Researcher: What is the target, and where on it does the binder sit?

Modeller: It is the lectin of the button mushroom, Agaricus bisporus, a protein that binds sugars. The site is mostly strand residues: Arg8, Tyr10, Gln11, Ser113, Asn115, Arg123, Phe124, Ala125, Glu127, Tyr128, Thr129, Asn139 and Ile141, with Thr12 and Gly143 in loops. So it mixes greasy patches, two positive arginines, one negative glutamate and many polar groups.

Researcher: These are the sequences we start from; the binder is a nanobody, numbered straight along its chain.
Target: MTYTISIRVYQTTPKGFFRPVERTNWKYANGGTWDEVRGEYVLTMGGSGTSGSLRFVSSDTDESFVATFGVHNYKRWCDIVTNLTNEQTALVINQEYYGVPIRDQARENQLTSYNVANAKGRRFAIEYTVTEGDNLKANLIIG
Starting nanobody: QVQLQESGGGLVQPGGSLRLSCAASGTDANLDFMGWYRQAPGKERELVASIILGENIYYAESVEGRFTISRDNVKNTLYLQMNSLKPEDTAMYYCRDILTNSWGQGTQVTVSS

Co-folded model of the target and the binder:
């Protein structure tokens, strides 16, 4: 069973512009690939038990985050990690969802929505608009 | 902090209509990332409709064609026009600022057959 997650990114202006700098997927189980189609990021997965991550950076404000989207036990999940160190790439963070307790818990929570603020008070949100089936849809909102 | 207040719920017959309102207030309150959600007894809260930056509108399959989300930026108010109501639309309806994760207290809609 192939799953897709189509993600539309919205960001408000001004005071910083986030651009994508990295995309990765879990390299085991049912894998994944990223594509860009009609202004959306599309993660295609060979089945449940995998995920993909996107890292965004705003250089003029020195801000970055990783957004992760996946399917666990046939349900979507998501997470956002802010305040990244230089060592916290999307590759590193994605792998932590499969071995680091706090990250494992985020995957296990199977959230349809997630909100967080970074240390500068900027808010980020993920909201799935299609939460069931094999063609999922989500918005990534950068405040 | 954004504060949200819903109104317009009530008891209505099947096939009837209601218009829900969500007034947003507080410093820098706006309607850029808004949604209507509902929770029926014994069920999880679900997204009913959302409007993103005034142009990107989503409706749940169960309400598409019957419900219309809109906003009035002058009054800083979000609306949900609900037509052709069915007993399965009975729920507590909430508005939400998606970015700040702010919720109203909800307004009850009851469609009795």
């Amino acid at each position: 069973m192939t799953y897709t997650i189509s993600i539309r990114v919205y960001q408000t202006t001004p005071k910083g512009f986030f651009r994508p700098v990295e995309r990765t997927n879990w390299k085991y189980a049912n894998g994944g690939t990223w594509d860009e189609v009609r202004g959306e990021y599309v993660l295609t997965m060979g089945g449940s038990g995998t995920s993909g991550s996107l890292r965004f950076v705003s250089s003029d404000t020195d801000e970055s985050f990783v957004a992760t989207f996946g399917v666990h036990n046939y349900k979507r999940w998501c997470d956002i990690v802010t305040n990244l160190t230089n060592e916290q790439t999307a590759l590193v963070i994605n792998q932590e969802y499969y071995g680091v307790p706090i990250r494992d818990q985020a995957r296990e929570n199977q959230l349809t929505s997630y909100n967080v603020a970074n240390a500068k008070g900027r808010r980020f949100a993920i909201e799935y608009t299609v939460t069931e089936g094999d063609n999922l849809k989500a918005n990534l909102i950068i405040g | 902090q954004v504060q949200l207040q819903e109104s317009g719920g009530g008891l209505v017959q099947p096939g009837g209509s209601l218009r829900l309102s969500c007034a947003a207030s507080g410093t820098d309150a706006n309607l850029d990332f808004m949604g209507w959600y509902r929770q029926a007894p014994g069920k999880e809260r679900e997204l009913v409709a959302s409007i993103i930056l005034g142009e990107n509108i989503y409706y749940a399959e169960s309400v598409e064609g019957r419900f219309t989300i809109s906003r009035d930026n002058v009054k800083n108010t979000l609306y949900l026009q609900m037509n052709s109501l069915k007993p399965e639309d009975t729920a507590m309806y909430y508005c939400r600022d998606i970015l700040t994760n702010s919720w109203g207290q909800g307004t009850q809609v009851t469609v009795s057959s």

Modeller: The structures are computed, and so are the verdicts on binding, which rest on how good each predicted interface looks; nothing here is measured. In the starting model, CDR1 offers Phe33 to Thr12 and Ile141. CDR2 lays Ile52, Leu53 and Asn56 on Tyr10, and Tyr58 on Thr129. In CDR3, Arg96 pairs with Glu127, while Leu99 sits among Arg123, Phe124 and Gly143. Framework residues Tyr37 and Leu47 meet Glu127 and Thr129.

Researcher: The first round takes L99Y + T100D, in CDR3. Leu99 lies against Arg123, Phe124 and Gly143, and its backbone hydrogen-bonds to Arg123; Thr100 also rests on Arg123. What happens?

Modeller: Predicted affinity falls sharply, and the reference stays as it was. The model no longer settles on a trustworthy arrangement, so there are no new contacts to read. Tyrosine is bulkier than leucine and may not fit that pocket, but the two edits can't be separated.

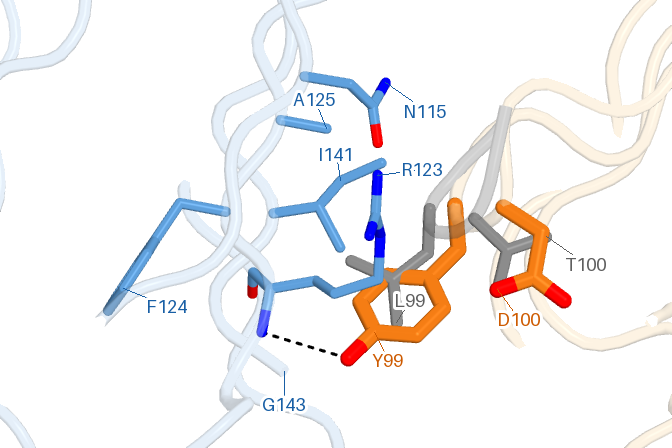
L99Y + T100D near the target's Asn115, Arg123, Phe124, Ile141 and Gly143, with the old side chains gray, the new ones orange and the target's residues blue. Dashes in these pictures mark polar contacts in a single prediction; a bond that most other predictions lack is treated as absent in the text.

Researcher: Next is S50K + T100K. Ser50, in CDR2, only grazes Thr129, and Thr100 rests on Arg123.

Modeller: This pair is computed to be strongly unfavorable, so it is dropped. Again no dependable pose emerges. One plausible cause is charge: Lys100 would bring a second positive group towards Arg123. What Lys50 contributes is unclear.

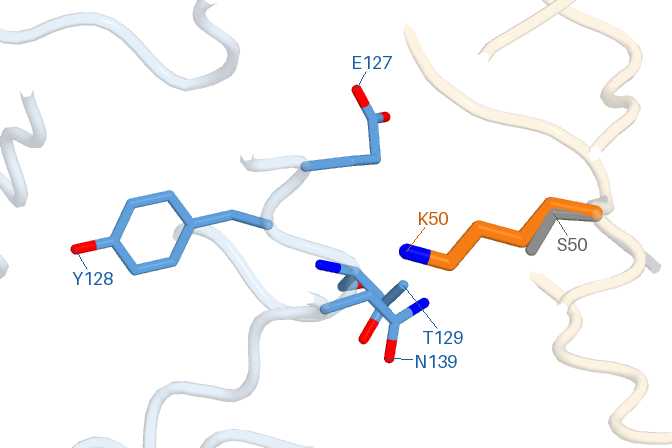
S50K, with the variant laid onto the earlier design's pose, beside the target's Glu127, Tyr128, Thr129 and Asn139.

Researcher: Now F33T + Y58W. Phe33 touches Thr12 and Ile141; Tyr58 lies on Thr129 and hydrogen-bonds to its backbone.

Modeller: The double edit is a better predicted binder and becomes the new reference. Thr33 keeps Ile141 but gives up Thr12, and Trp58 stays on Thr129 without the hydrogen bond. Elsewhere, Ile52 gains Asn139 and Ile141, and Leu53 gains Gln11, while Leu47 loses Thr129 and Ile98 loses Glu127. Perhaps the smaller threonine leaves CDR2 room to settle closer, though the pair doesn't show which edit matters.

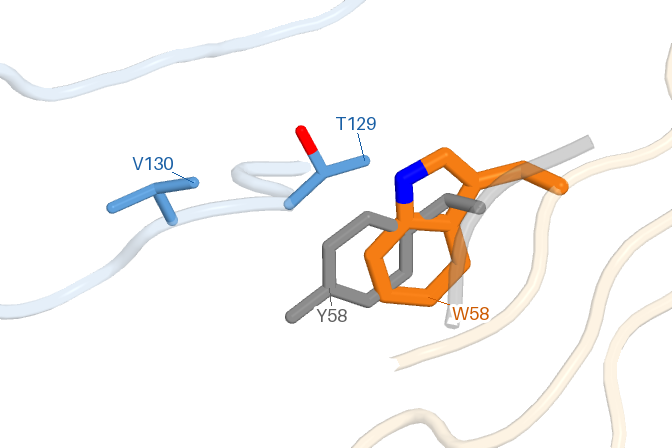
Y58W beside the target's Thr129 and Val130.

Researcher: From there, L53Q + N101L. Leu53 rests on Tyr10 and Gln11, and Asn101, in CDR3, on Asn115.

Modeller: It is a poorer predicted binder, and the reference holds. Gln53 touches Tyr10 and Thr12 and hydrogen-bonds to the backbone of Gln11; Leu101 remains on Asn115. Thr100 gains a backbone hydrogen bond to Asn115, but Arg96 loses its salt bridge with Glu127. That lost charge pairing may outweigh the gains.

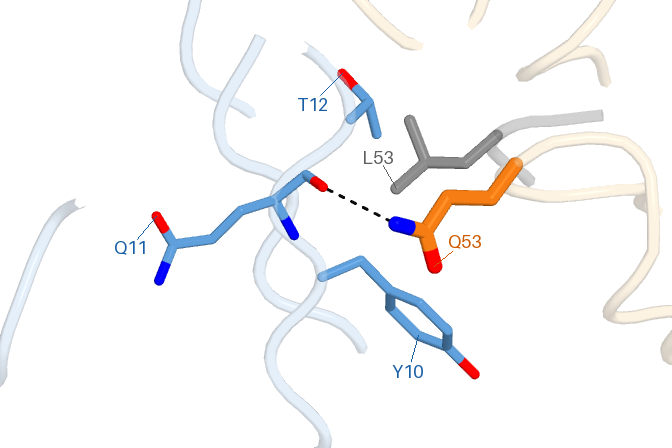
L53Q beside the target's Tyr10, Gln11 and Thr12.

Researcher: A single edit this time: W58D. Trp58 lies flat against Thr129, with no hydrogen bond.

Modeller: On its own, this edit is predicted to boost binding, and it is carried forward. Asp58 still touches Thr129 and now hydrogen-bonds to Asn139. Leu47 regains Thr129, Ile98 gains Ile141, and Leu53 trades Gln11 for Thr12. A compact, charged side chain probably suits polar Asn139 better than a large aromatic one does.

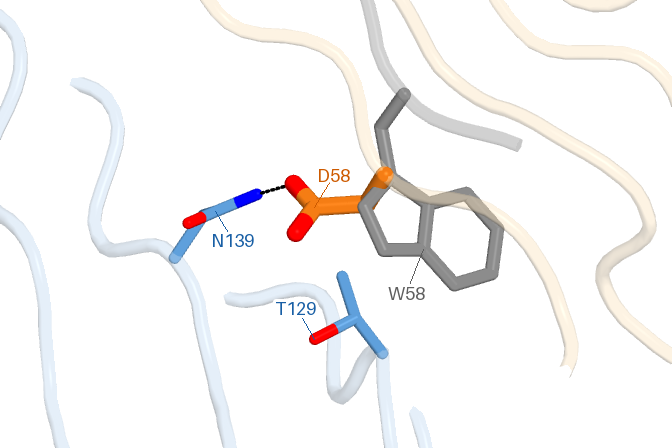
W58D beside the target's Thr129 and Asn139.

Researcher: What about N30S + D58Y? Asn30, in CDR1, has no steady contact with the target; Asp58 has Thr129 and the hydrogen bond to Asn139.

Modeller: Predicted affinity drops a long way, so the reference is unchanged. Ser30 also makes no steady contact. Tyr58 keeps Thr129 but not the hydrogen bond to Asn139, and Ile98 comes away from Ile141. Losing the aspartate's charge and its polar partner is the likelier cause, although N30S came along with it.

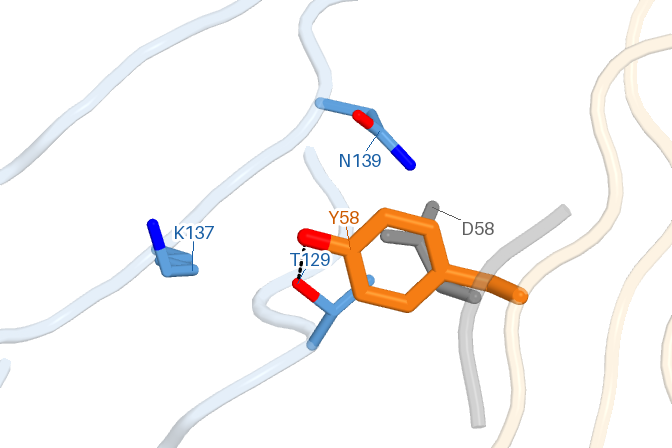
D58Y beside the target's Thr129, Lys137 and Asn139.

Researcher: Then D32I + T100N. Asp32, in CDR1, just grazes Thr12, and Thr100 rests on Arg123.

Modeller: Predicted binding is essentially level, and the reference is kept. Ile32 settles against Thr12, while Asn100 has only a faint contact with Arg123 and Ile98 loses Ile141. The gain and the losses may simply cancel.

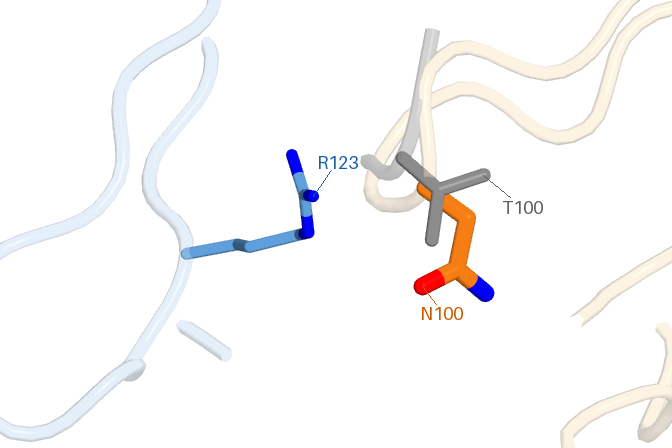
T100N beside the target's Arg123.

Researcher: T33V + D58Y next. Thr33 touches Ile141; Asp58 again holds Thr129 and Asn139.

Modeller: The pair is predicted to diminish binding severely and is set aside. Val33 stays on Ile141. Tyr58 recovers a hydrogen bond to the backbone of Thr129, yet Asn139 is lost, as are Leu53's contact with Tyr10 and Ile98's with Ile141. The tyrosine's own hydrogen bond apparently doesn't make up for the missing aspartate, though T33V could share the blame.

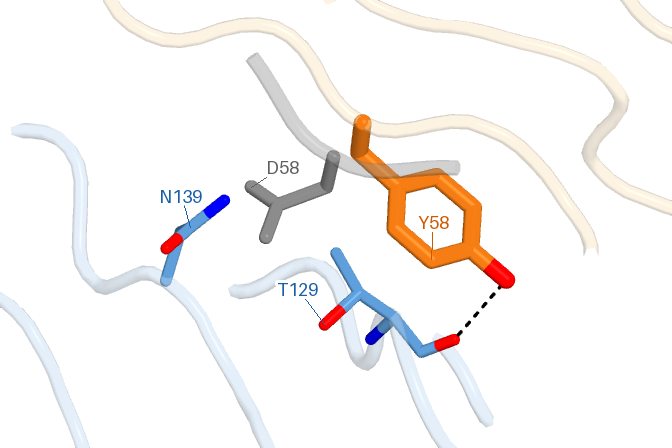
D58Y beside the target's Thr129 and Asn139.

Researcher: N56R + N101I: Asn56, in CDR2, rests on Tyr10, and Asn101 on Asn115.

Modeller: Predicted affinity decreases, and neither edit is kept. Arg56 still covers Tyr10 but comes close to Arg8, and Ile101 still meets Asn115. Thr100 gains a backbone hydrogen bond to Asn115 while losing Arg123, and Thr33 loses Ile141. Two positive charges near each other should repel, which may explain part of the fall.

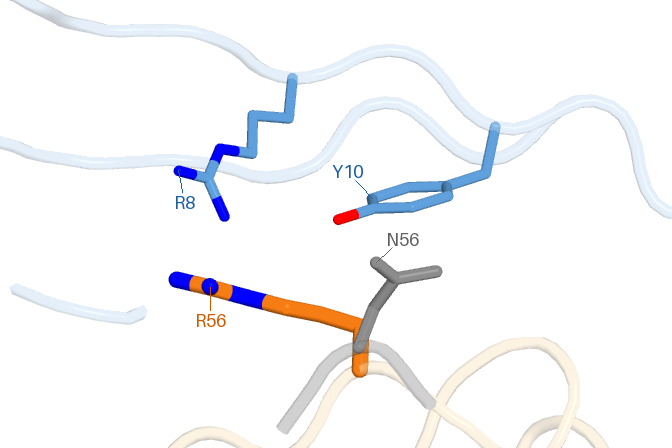
N56R beside the target's Arg8 and Tyr10.

Researcher: D58S + L99D: Asp58 holds Thr129 and Asn139. Leu99 sits among Arg123, Phe124, Ile141 and Gly143, its backbone bonded to Asn115 and Arg123.

Modeller: This is computed to be highly unfavorable, and the reference stands. Ser58 keeps only Thr129. Asp99 gains a hydrogen bond to Thr12 but gives up all of the leucine's contacts. Asn101 picks up Arg123, while Thr33 loses Ile141 and Thr100 loses Arg123. A charged group is a poor stand-in for leucine beside Phe124 and Ile141, though D58S may add to the damage.

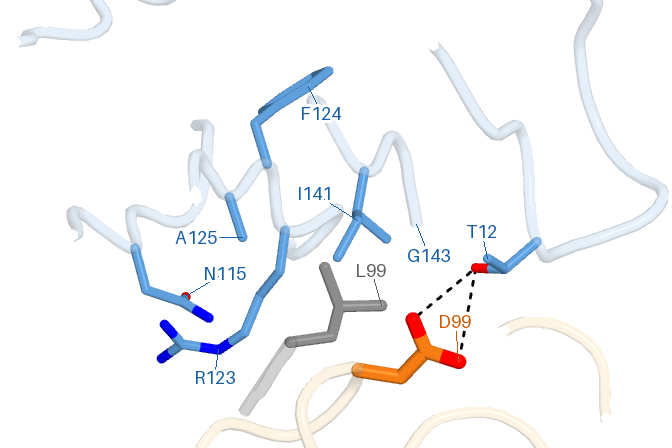
L99D near the target's Thr12, Asn115, Arg123, Phe124, Ile141 and Gly143.

Researcher: Now E55D + I57T, two CDR2 residues with no steady target contact.

Modeller: Together they are predicted to boost binding, and both are carried forward. Neither Asp55 nor Thr57 touches the target steadily either. The one listed gain is a hydrogen bond from Arg96 to Ser113, far from the edits in sequence. Any effect must be indirect, and the contacts don't explain it.

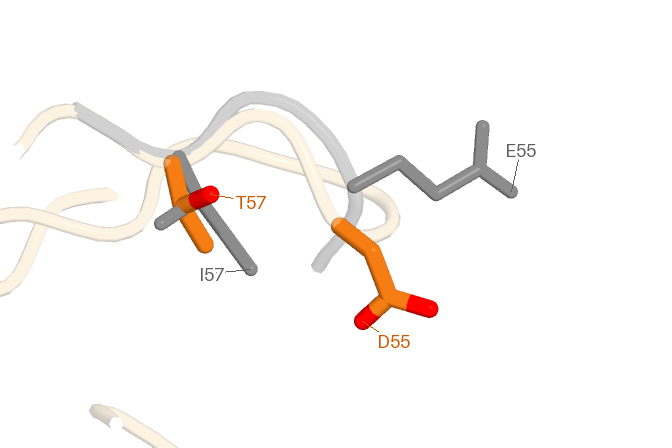
E55D + I57T, with no target residue close enough to be drawn.

Researcher: T33F + L99N puts phenylalanine back at 33, where Thr33 touches Ile141. Leu99 has its usual contacts with Arg123, Phe124, Ile141 and Gly143, plus its two backbone hydrogen bonds.

Modeller: Predicted affinity falls steeply, and the reference is retained. No reliable pose comes out, so the new contacts can't be described. Polar asparagine is an unlikely match for the greasy surface under Leu99, but the share due to Phe33 is unknown.

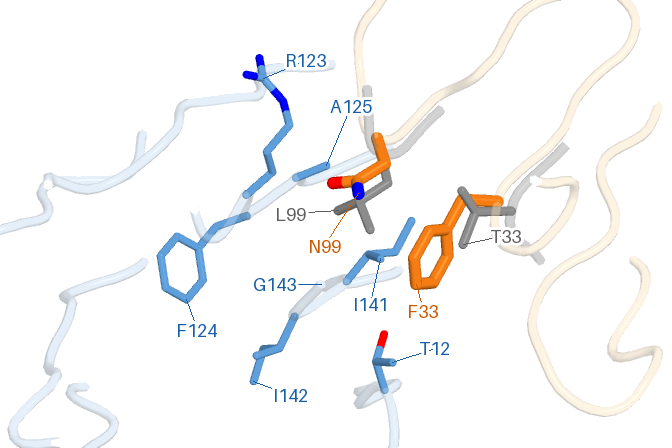
T33F + L99N near the target's Thr12, Arg123, Phe124, Ile141 and Gly143.

Researcher: And T33S + I98L? Thr33 touches Ile141. Ile98, in CDR3, does too, and its backbone hydrogen-bonds to Asn115.

Modeller: The prediction hardly moves, and the reference remains. Ser33 and Leu98 keep every one of those contacts, and Asp32 gains Thr12. Both swaps are mild, small polar for small polar and greasy for greasy, which fits the flat result.

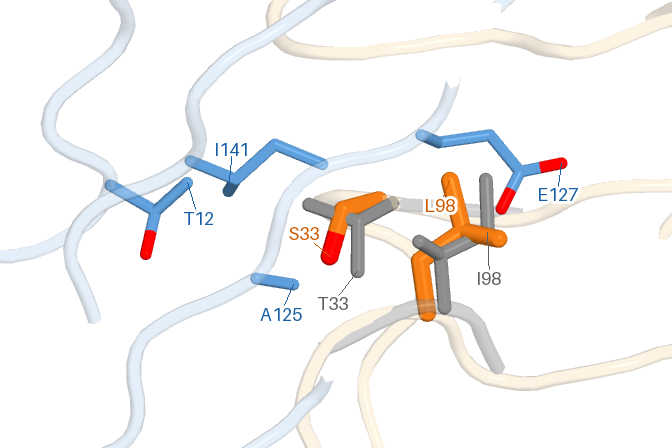
T33S + I98L near the target's Thr12, Ala125, Glu127 and Ile141.

Researcher: T33N alone, then, with Thr33 still on Ile141.

Modeller: It is a poorer predicted binder and isn't adopted. Asn33 makes only slight contact with Thr12 and Ile141. Ile52 loses Asn139, Arg96 loses its hydrogen bond to Ser113, and Ile98 loses Ile141. Asparagine is bulkier and more polar than threonine, so it probably sits less well beside Ile141.

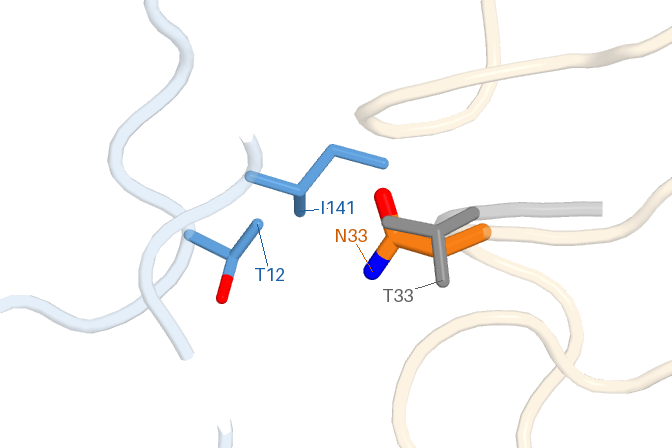
T33N beside the target's Thr12 and Ile141.

Researcher: Back in CDR2, S50Q + L53E. Ser50 lightly touches Thr129 and Asn139; Leu53 rests on Tyr10 and Thr12.

Modeller: The pair is predicted to weaken binding greatly, so the reference stays. Gln50 makes similar light contacts and reaches Glu127 as well. Glu53 keeps Thr12 but loses Tyr10, and Thr33 and Ile98 both leave Ile141. A charged side chain likely covers Tyr10 less well than leucine, though S50Q can't be ruled out.

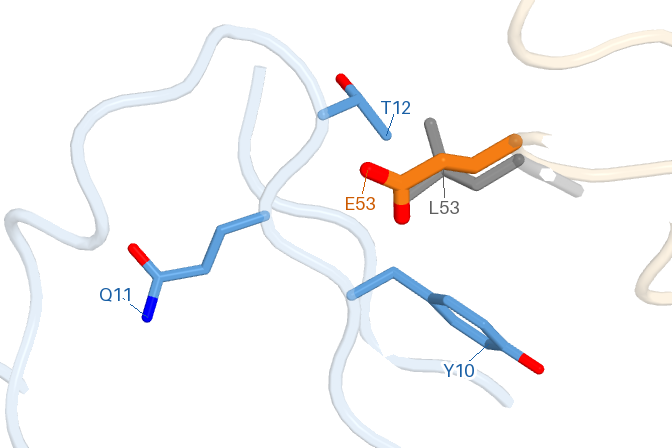
L53E beside the target's Tyr10, Gln11 and Thr12.

Researcher: D58Y + N101Y. Asp58 now has a salt bridge with Arg8 as well as Thr129 and the hydrogen bond to Asn139; Asn101 rests on Asn115.

Modeller: Predicted affinity plunges, and the reference isn't replaced. Tyr58 hydrogen-bonds to Tyr10 and touches Thr129 and Asn139, while Tyr101 only skims Asn115 and Arg123. Leu47 gains Glu127, but Leu99's backbone loses Asn115. Tyrosine has no charge to offer Arg8, a likely part of the loss, with N101Y perhaps adding to it.

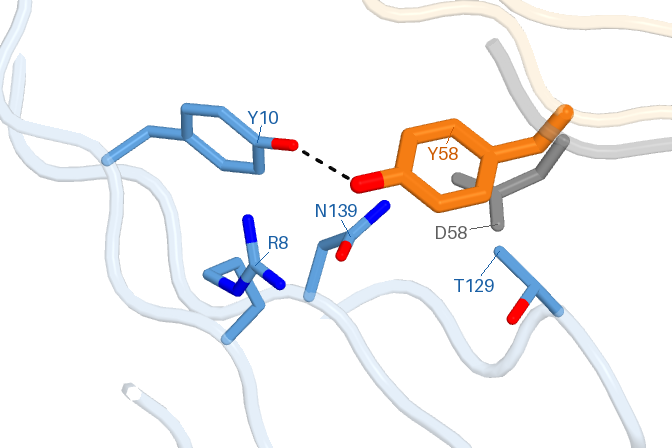
D58Y beside the target's Arg8, Tyr10, Thr129 and Asn139.

Researcher: Which design is best overall?

Modeller: The reference set by E55D + I57T. Against the start it carries F33T, Y58D (reached through tryptophan), E55D and I57T, and it is predicted to bind far better.
Final nanobody: QVQLQESGGGLVQPGGSLRLSCAASGTDANLDTMGWYRQAPGKERELVASIILGDNTDYAESVEGRFTISRDNVKNTLYLQMNSLKPEDTAMYYCRDILTNSWGQGTQVTVSS

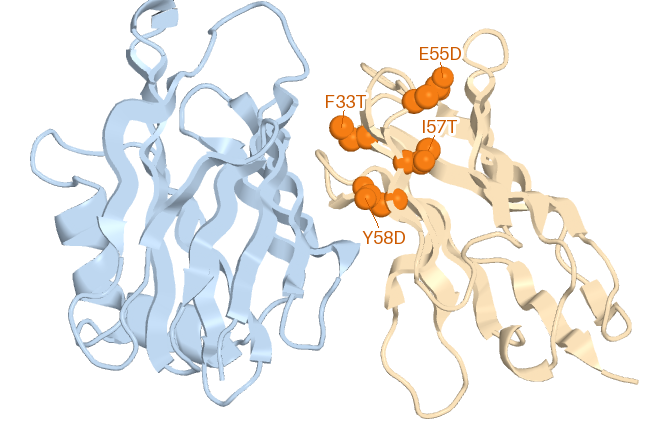
The whole final complex, target pale blue and binder pale orange, with the side chains that differ from the start as orange spheres.

Researcher: What does this target want from a binder?

Modeller: The predictions favor a negative side chain at 58, facing Arg8, Asn139 and Thr129. Aspartate beats tryptophan there on its own, and each return to tyrosine, or the change to serine, comes with a large predicted loss, always alongside a second edit.

At 33, beside Ile141, they favor something small: threonine, with serine apparently tolerated. Asparagine alone is worse, while valine and phenylalanine were tried only in losing pairs.

Leucine looks best kept at 99, against Arg123, Phe124, Ile141 and Gly143, since tyrosine, aspartate and asparagine all appear in heavy predicted losses. Leucine also seems to suit 53, over Tyr10 and Thr12; glutamine and glutamate both sit in losing pairs. At 98, isoleucine and leucine look interchangeable.

Arg96 is worth keeping for Glu127 and Ser113, and Asn101 for Asn115, though neither has been tested alone. Avoid adding positive charge near Arg8 or Arg123: arginine at 56 and lysine at 100 both came with predicted losses. The gain from Asp55 and Thr57 is worth keeping, but it has no contact to explain it and so gives no general rule.